A binder for this site on the bacterial 8-oxo-dGTP diphosphatase had to cover a mixed surface of strands, loops and a helix, where nonpolar side chains lay among polar groups. The chemical problem was to bury the former without stripping the latter of hydrogen-bond partners.

Target sequence: MTGTTIKAPLAVCAAVIEKEGKVLLTQRPHGKQQGGFWEFPGGKIDPGESPHQSLKRELSEELAIEIEIDSLLETVYYHYDWGSVLIIAYLCRWTAGELAHIEVADHAWATPEQFSGYHILPADQPILDRLRSRYSEKSTKMNRKREKEMSQSTS

Starting sequence of the 88-residue minibinder: MDEQEEFLRDLALAFIKFMAQEYGFEAFSEKDFVANFSEFLEENGVIIGKYSEEEEEEYWEKARKIMLKVYEEEKKEYEEEQKKKKKQ

Co-folded model of the target and the binder:
Amino acid sequence: MTGTTIKAPLAVCAAVIEKEGKVLLTQRPHGKQQGGFWEFPGGKIDPGESPHQSLKRELSEELAIEIEIDSLLETVYYHYDWGSVLIIAYLCRWTAGELAHIEVADHAWATPEQFSGYHILPADQPILDRLRSRYSEKSTKMNRKREKEMSQSTS
Amino acid sequence: MDEQEEFLRDLALAFIKFMAQEYGFEAFSEKDFVANFSEFLEENGVIIGKYSEEEEEEYWEKARKIMLKVYEEEKKEYEEEQKKKKKQ
């Protein structure tokens, strides 16, 4: 592979905003490529911007909200007929602003059980799978904590 | 690590995992990773456009250090994983 150049994928950042056990999904504007499909909000990294700067700008432009980025959640490499994308998905917090549909058709707050009710972009599917695992782990820990607390109350 | 270095590390980790998934870790060298990730950064505009020549040079030095560290860490993890498979 020495001296072989692969075709670089398009870099895309996505925000996974958690609120009360749900995550934010947005619907692509009708009339755009893949219009009507659901996705995590975000977009391409603009020249000269860091991924965090790009994501904060995209959320402001699309939804009029301000966010803080907490940590890397997942990366996805996906092949489309027209090219490949590398998605860097960050766990984020909504910190300010009133959510508005500026560059999206709609939004939804969804639990992992509700994901199948949305036509999600294929490239975002691994992020959904990661979230299903994450929320299953949280549920298991909470159930064990409640079981432990109940057993301790009888002594 | 400053915010820019953290982002470069995040991108480098994502990219080497992509290369490992697509080609297999043993199919590329450190030089292959550095060359291809550098091109990825340029094609996606992560370094080009808004930086002075001095800032761009500093950015590339920083990116190279991060690339080398990421490759070294991933190689170590790969070798440890192979040792576990041989014990099976």

All structures and binding outcomes were computed, and none was measured. Each variant carried replacements in the binder and was compared with the running best, initially the starting design.

## Variant 1

With p.Ala14Val and p.Phe18Trp, the interface was predicted to bind worse. In helix 1, Ala14 had rested on target Thr75 and Leu86, and Phe18 on target Ile6, Pro9 and Tyr77. The variant could not be placed reliably. Either larger side chain may have crowded the interface, and neither was kept.

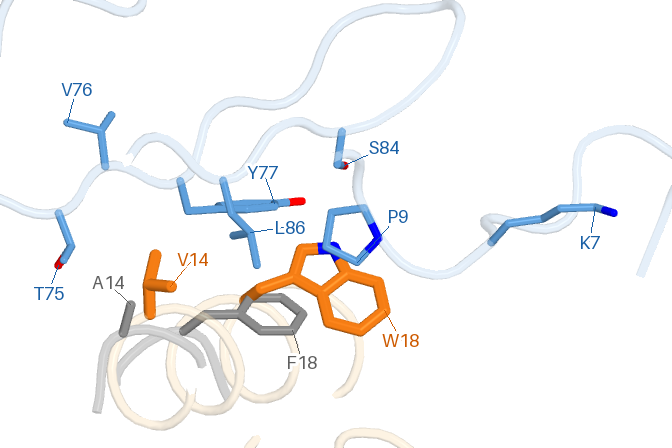
Close-up of p.Ala14Val and p.Phe18Trp near target Pro9, Thr75, Tyr77 and Leu86, with old side chains gray, new ones orange and target residues blue. Each close-up shows one of several predicted models, with close polar atoms joined by dashes; the discussion ignores those that don't recur across predictions.

## Variant 2

Predicted affinity went down for p.Asp10Leu with p.Glu43Tyr. Asp10 in helix 1 had hydrogen-bonded to target Tyr90, whereas Glu43 in helix 2 only grazed target Ala8. No dependable pose emerged, and the pair was dropped. Leucine's inability to make that bond was a plausible cause, although the tyrosine could also have contributed.

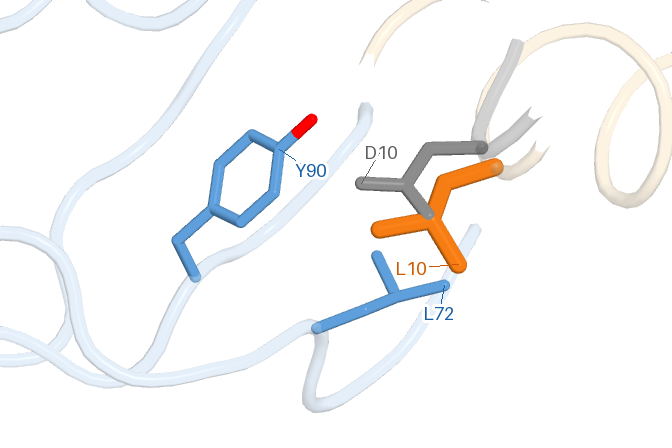
Close-up of p.Asp10Leu with target Leu72 and Tyr90, the variant laid onto the earlier pose.

## Variant 3

The variant carrying p.Leu11Tyr and p.Asp32Glu gained predicted affinity and became the running best. Leu11 in helix 1 had packed against target Ile88, and the larger tyrosine also reached target Ile45 and Pro51. Residue 32 in helix 2 only brushed the target's N-terminus, before and after. Wider nonpolar coverage may have helped, but the replacements were not separated.

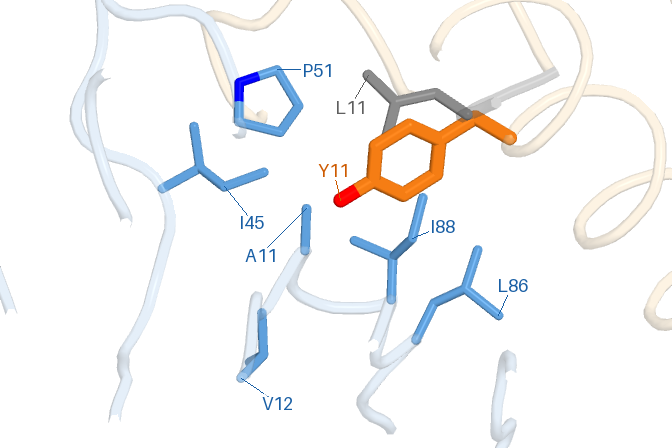
Close-up of p.Leu11Tyr with target Ile45, Pro51 and Ile88.

## Variant 4

For p.Glu3Gln, the prediction was a probable loss of affinity, and glutamate stayed. Glu3 in helix 1 had packed against target His52 and hydrogen-bonded to it, while glutamine scarcely reached it. Binder Asn36 also lost its bond to the target Ile6 backbone. A carboxylate may have suited the histidine better than a neutral amide.

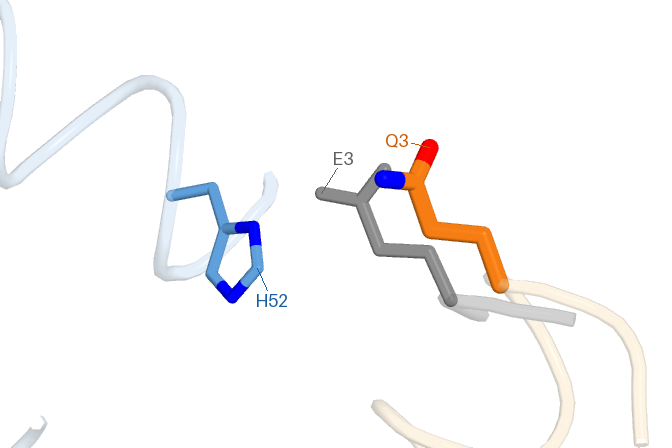
Close-up of p.Glu3Gln with target His52.

## Variant 5

With p.Ala14Gly, the modelled interface bound better, and glycine was carried forward. Removing the methyl group left only slight contact with target Thr75 and Leu86. Elsewhere, binder Phe7 gained packing on target His52, and binder Phe28 on target Thr4 and Ile6, although the hydrogen bonds from binder Glu3 and Asn36 were lost. The extra room may have let the binder settle differently.

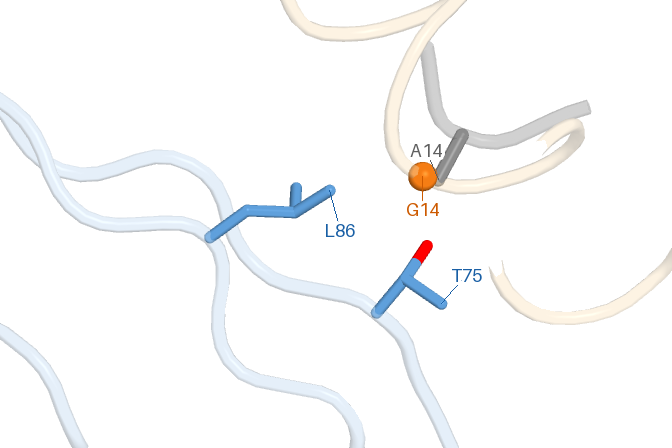
Close-up of p.Ala14Gly with target Thr75 and Leu86.

## Variant 6

Predicted affinity went up for p.Phe7Glu with p.Ile48Ser, and both were retained. Phe7 in helix 1 had covered target Ser50, Pro51 and His52; glutamate kept contact with Ser50 and Pro51. In a binder loop, Ser48 met target Pro47, whereas isoleucine had made no lasting contact. Either a polar residue at the interface edge or a better-seated loop could have explained the gain.

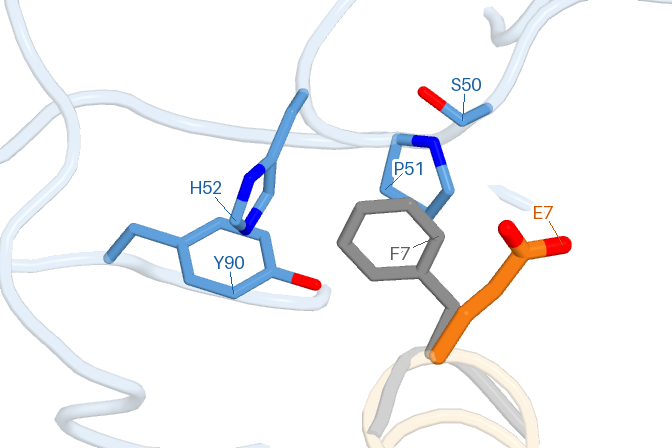
Close-up of p.Phe7Glu with target Ser50, Pro51 and His52.

## Variant 7

The variant combining p.Glu32Arg, p.Asn36Asp, p.Gly45Ser and p.Val46Glu lost much of its predicted affinity and was discarded. In helix 2, Arg32 only skimmed the target's N-terminal segment, and Asp36 gave up the packing of Asn36 on target Ile6. In the following loop, Ser45 preserved the backbone bond to target Gly48, while Glu46 packed on target Glu49 and Ser50. Binder Phe28 also left target Thr4 and Ile6. Uncovering Ile6 and bringing like charges together were both possible causes.

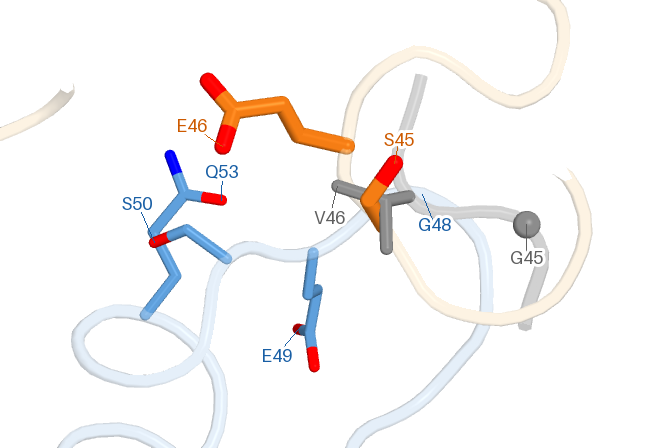
Close-up of p.Val46Glu and p.Gly45Ser with target Gly48, Glu49 and Ser50, the old binder laid onto the new pose.

## Variant 8

For p.Phe15Gly, the computed result pointed to a large loss of affinity. Phe15 in helix 1 had packed against target Ile6, and without it no credible pose was found. Glycine probably left a nonpolar cavity and may have weakened the helix, so phenylalanine stayed.

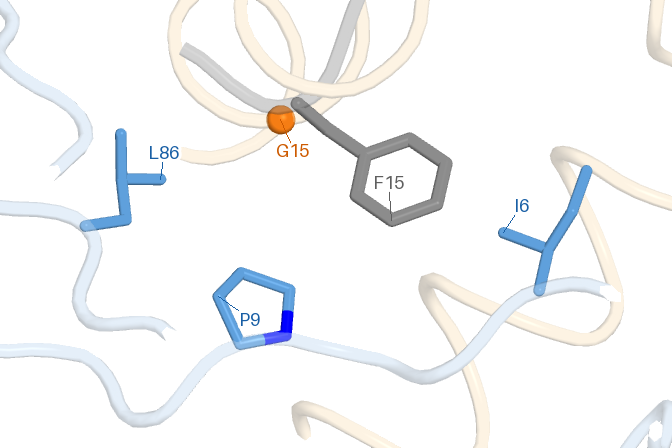
Close-up of p.Phe15Gly with target Ile6, Pro9 and Leu86.

## Variant 9

With p.Phe40Trp, the interface was predicted to bind far worse. Phe40 in helix 2 had sat against target Ala8, Pro9, Ala11 and Leu86. Tryptophan traded the Pro9 packing for a hydrogen bond to that residue's backbone, while binder Asn44 lost its own bond there. Binder Phe15 and Phe28 also lost packing on target Ile6 and Thr4, respectively. The larger ring apparently displaced its neighbours, and it was not kept.

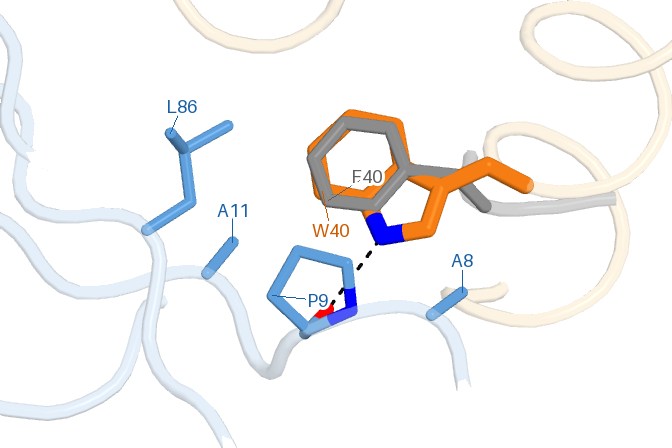
Close-up of p.Phe40Trp with target Ala8, Pro9, Ala11 and Leu86.

## Variant 10

Predicted affinity stayed about the same for p.Gly14Ala, p.Gln21Glu, p.Phe28His and p.Leu68Lys together, so the running best was unchanged. Ala14 packed on target Thr75 and Ile88, and Glu21 in helix 1 maintained contact with target Tyr77. The loop residue His28 had a looser hold on target Thr4 and Ile6 than phenylalanine, and residue 68 in helix 3 remained off the interface. Opposing effects may have cancelled, but alanine at position 14 appeared tolerable in this setting.

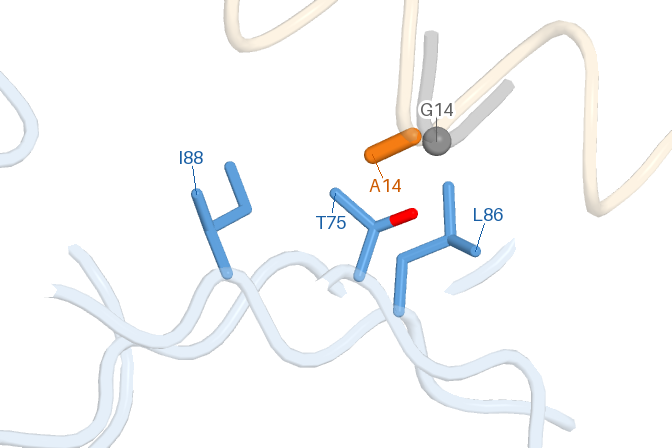
Close-up of p.Gly14Ala with target Thr75, Leu86 and Ile88.

## Variant 11

The p.Asn44Phe variant lost predicted affinity by a wide margin, and asparagine stayed. Asn44 in helix 2 had hydrogen-bonded to the backbone of target Pro9 and Ala11 and packed on Ala11. With phenylalanine, the complex could not be modelled with confidence. The bulky ring presumably left those backbone groups without a polar partner.

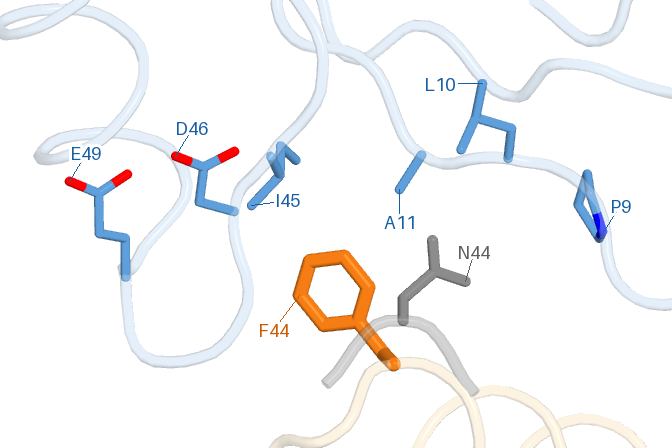
Close-up of p.Asn44Phe with target Pro9, Leu10 and Ala11.

## Variant 12

For p.Glu3Leu with p.Glu32Arg, the prediction was a steep fall in affinity, and both were dropped. Leu3 packed on target His52, which Glu3 had no longer contacted steadily, and Arg32 brushed target Met1, Gly3 and Thr4. Binder Lys17 lost its hydrogen bonds to target Thr75, and binder Phe28 left target Thr4. Arg32 had now appeared in two large predicted losses, but never alone, so its role remained uncertain.

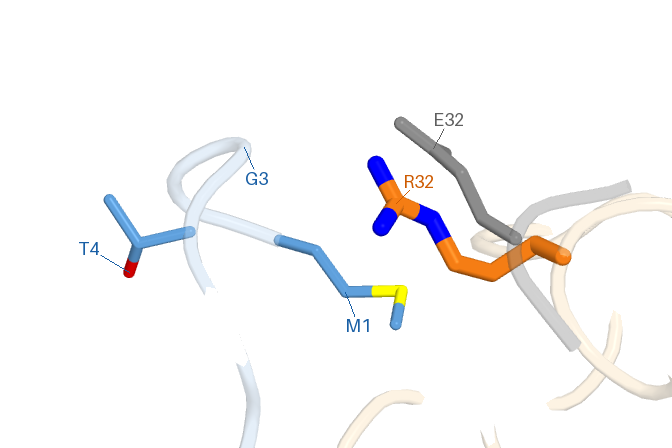
Close-up of p.Glu32Arg with target Met1, Gly3 and Thr4.

## Variant 13

With p.Tyr11Leu, the interface was predicted to bind better, and this reversion entered the running best. Leucine kept target Pro51 and Ile88 but gave up Ile45. Binder Glu3 and Glu7 formed hydrogen bonds to target His52 and Ser50, respectively, while binder Lys17 lost its salt bridge to target Glu74 and its bond to the Thr75 backbone. The smaller side chain may have let the start of helix 1 approach more closely. The earlier gain in variant 3 may therefore have depended on Glu32 or on the surrounding sequence.

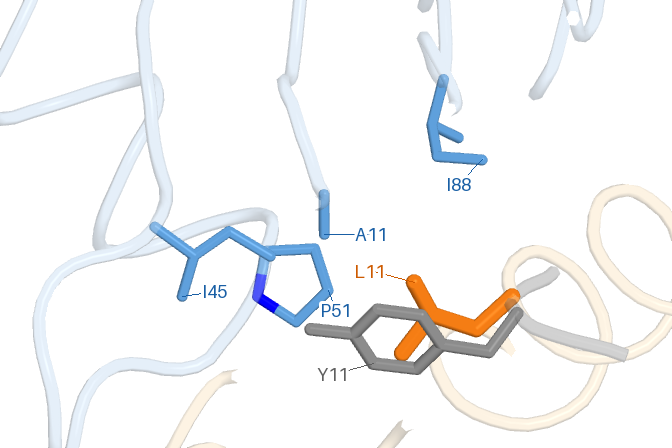
Close-up of p.Tyr11Leu with target Ile45, Pro51 and Ile88.

## Variant 14

Predicted affinity was essentially unchanged for p.Val46Ile, and valine stayed. The loop valine had grazed target Glu49, whereas isoleucine packed against target Ile45. This added nonpolar contact seemed too minor to matter.

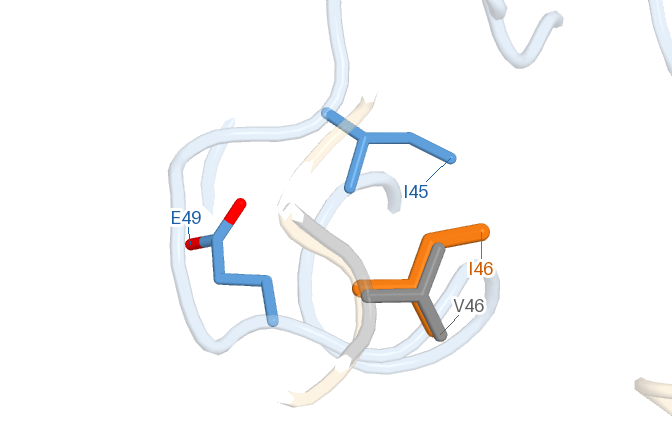
Close-up of p.Val46Ile with target Ile45 and Glu49.

## Variant 15

The p.Phe33Tyr variant roughly kept its predicted affinity and was not adopted. Neither ring at this helix 2 position made sustained contact with the target, although binder Phe28 gained packing on target Ile6. The added hydroxyl probably lay too far from the interface to contribute.

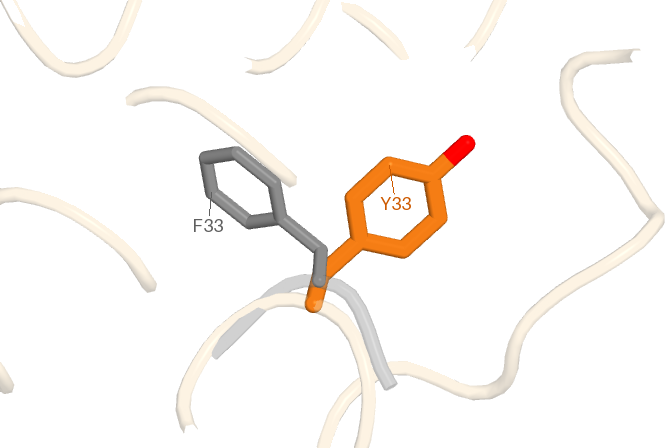
Close-up of p.Phe33Tyr, with no target residue near enough to be drawn.

## Variant 16

For p.Asp2Ser, p.Gln21Met, p.Tyr51Trp and p.Trp60Leu, the prediction was a probable gain in affinity, and all were carried forward. Met21 packed on target Tyr77, which glutamine had by then only grazed. Loop residues 2 and 51 and helix 3 residue 60 made no persistent target contact in either form. Binder Lys17 regained its salt bridge to target Glu74 and its bonds to Thr75, while binder Leu11 left target Ile88 and binder Lys50 left target Gly48. Methionine's flexible, nonpolar chain plausibly suited the aromatic ring, but indirect effects of the other replacements could not be excluded.

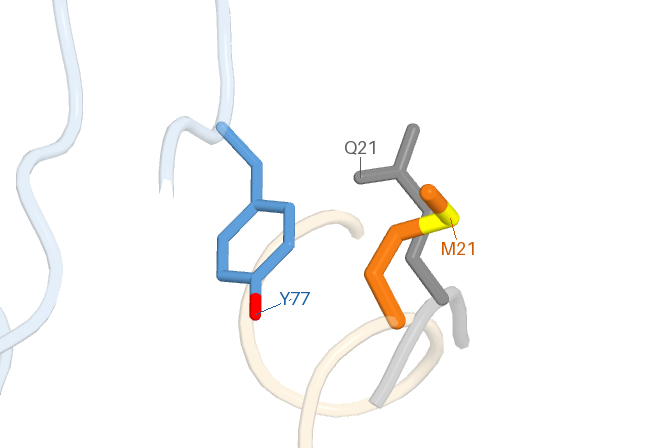
Close-up of p.Gln21Met with target Tyr77.

## Variant 17

With p.Leu13Lys, the modelled interface bound about as well as before, and leucine stayed. Both side chains at this helix 1 position made only glancing contact with target Leu72 and Thr75, which probably explained the tolerance for a charge. Binder Glu22, Tyr23 and Val46 lost contacts with target His79, Lys7 and Ile45, respectively, with no evident predicted cost.

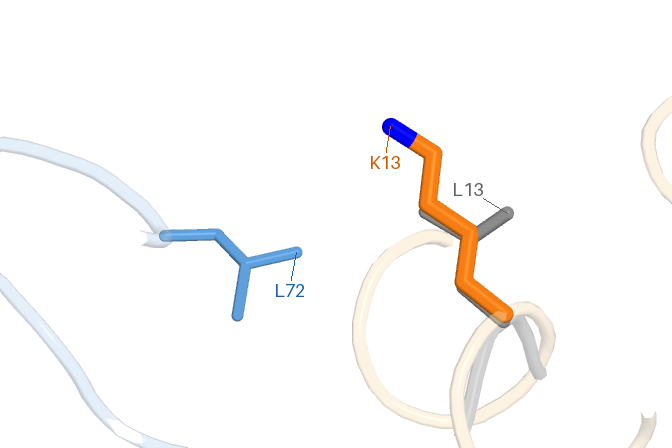
Close-up of p.Leu13Lys with target Leu72.

## Final design and preferences of the site

Variant 16 was the best overall, with a confidently modelled interface and far better predicted binding than the start. It carried p.Asp2Ser, p.Phe7Glu, p.Ala14Gly, p.Gln21Met, p.Asp32Glu, p.Ile48Ser, p.Tyr51Trp and p.Trp60Leu.

Final sequence: MSEQEEELRDLALGFIKFMAMEYGFEAFSEKEFVANFSEFLEENGVISGKWSEEEEEEYLEKARKIMLKVYEEEKKEYEEEQKKKKKQ

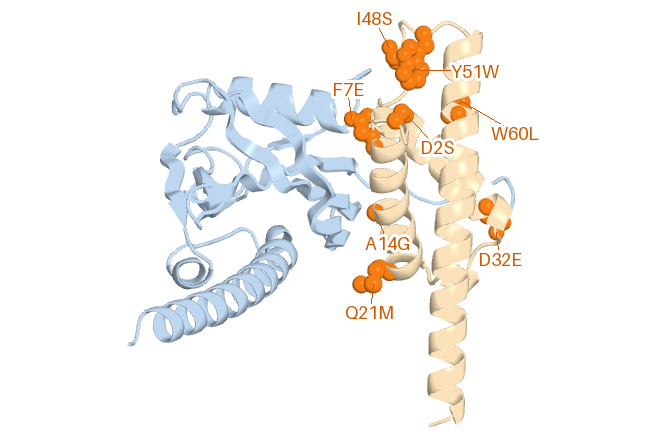
The whole final complex, with the target pale blue, the binder pale orange and side chains that differ from the start as orange spheres.

The predictions favored a closely fitted nonpolar centre, with binder Phe15 on target Ile6 and Pro9, and binder Phe40 on target Ala8, Pro9, Ala11 and Leu86. Next to it, they favored the amide of binder Asn44, paired with the target backbone. Position 14 appeared to need a small residue, and leucine was preferred to tyrosine at position 11 in the later design. Binder Phe18 and Met21 covered target Tyr77, although neither was tested alone.

Around this centre, the favored design placed polar partners: binder Glu3 and Glu7 at target His52, Asp10 at target Tyr90, Lys17 at target Glu74 and Thr75, and Glu22 at target Tyr77, His79 and Ser84. Binder positions 13, 33 and 46 tolerated the single replacements tried.

The predictions argued most clearly against removing the Phe15 ring, enlarging Phe40 or putting an aromatic ring in place of Asn44, and less strongly against neutralizing Glu3. Added bulk at positions 14 and 18, leucine at 10, arginine at 32, aspartate at 36 and glutamate at 46 were disfavored only in combinations.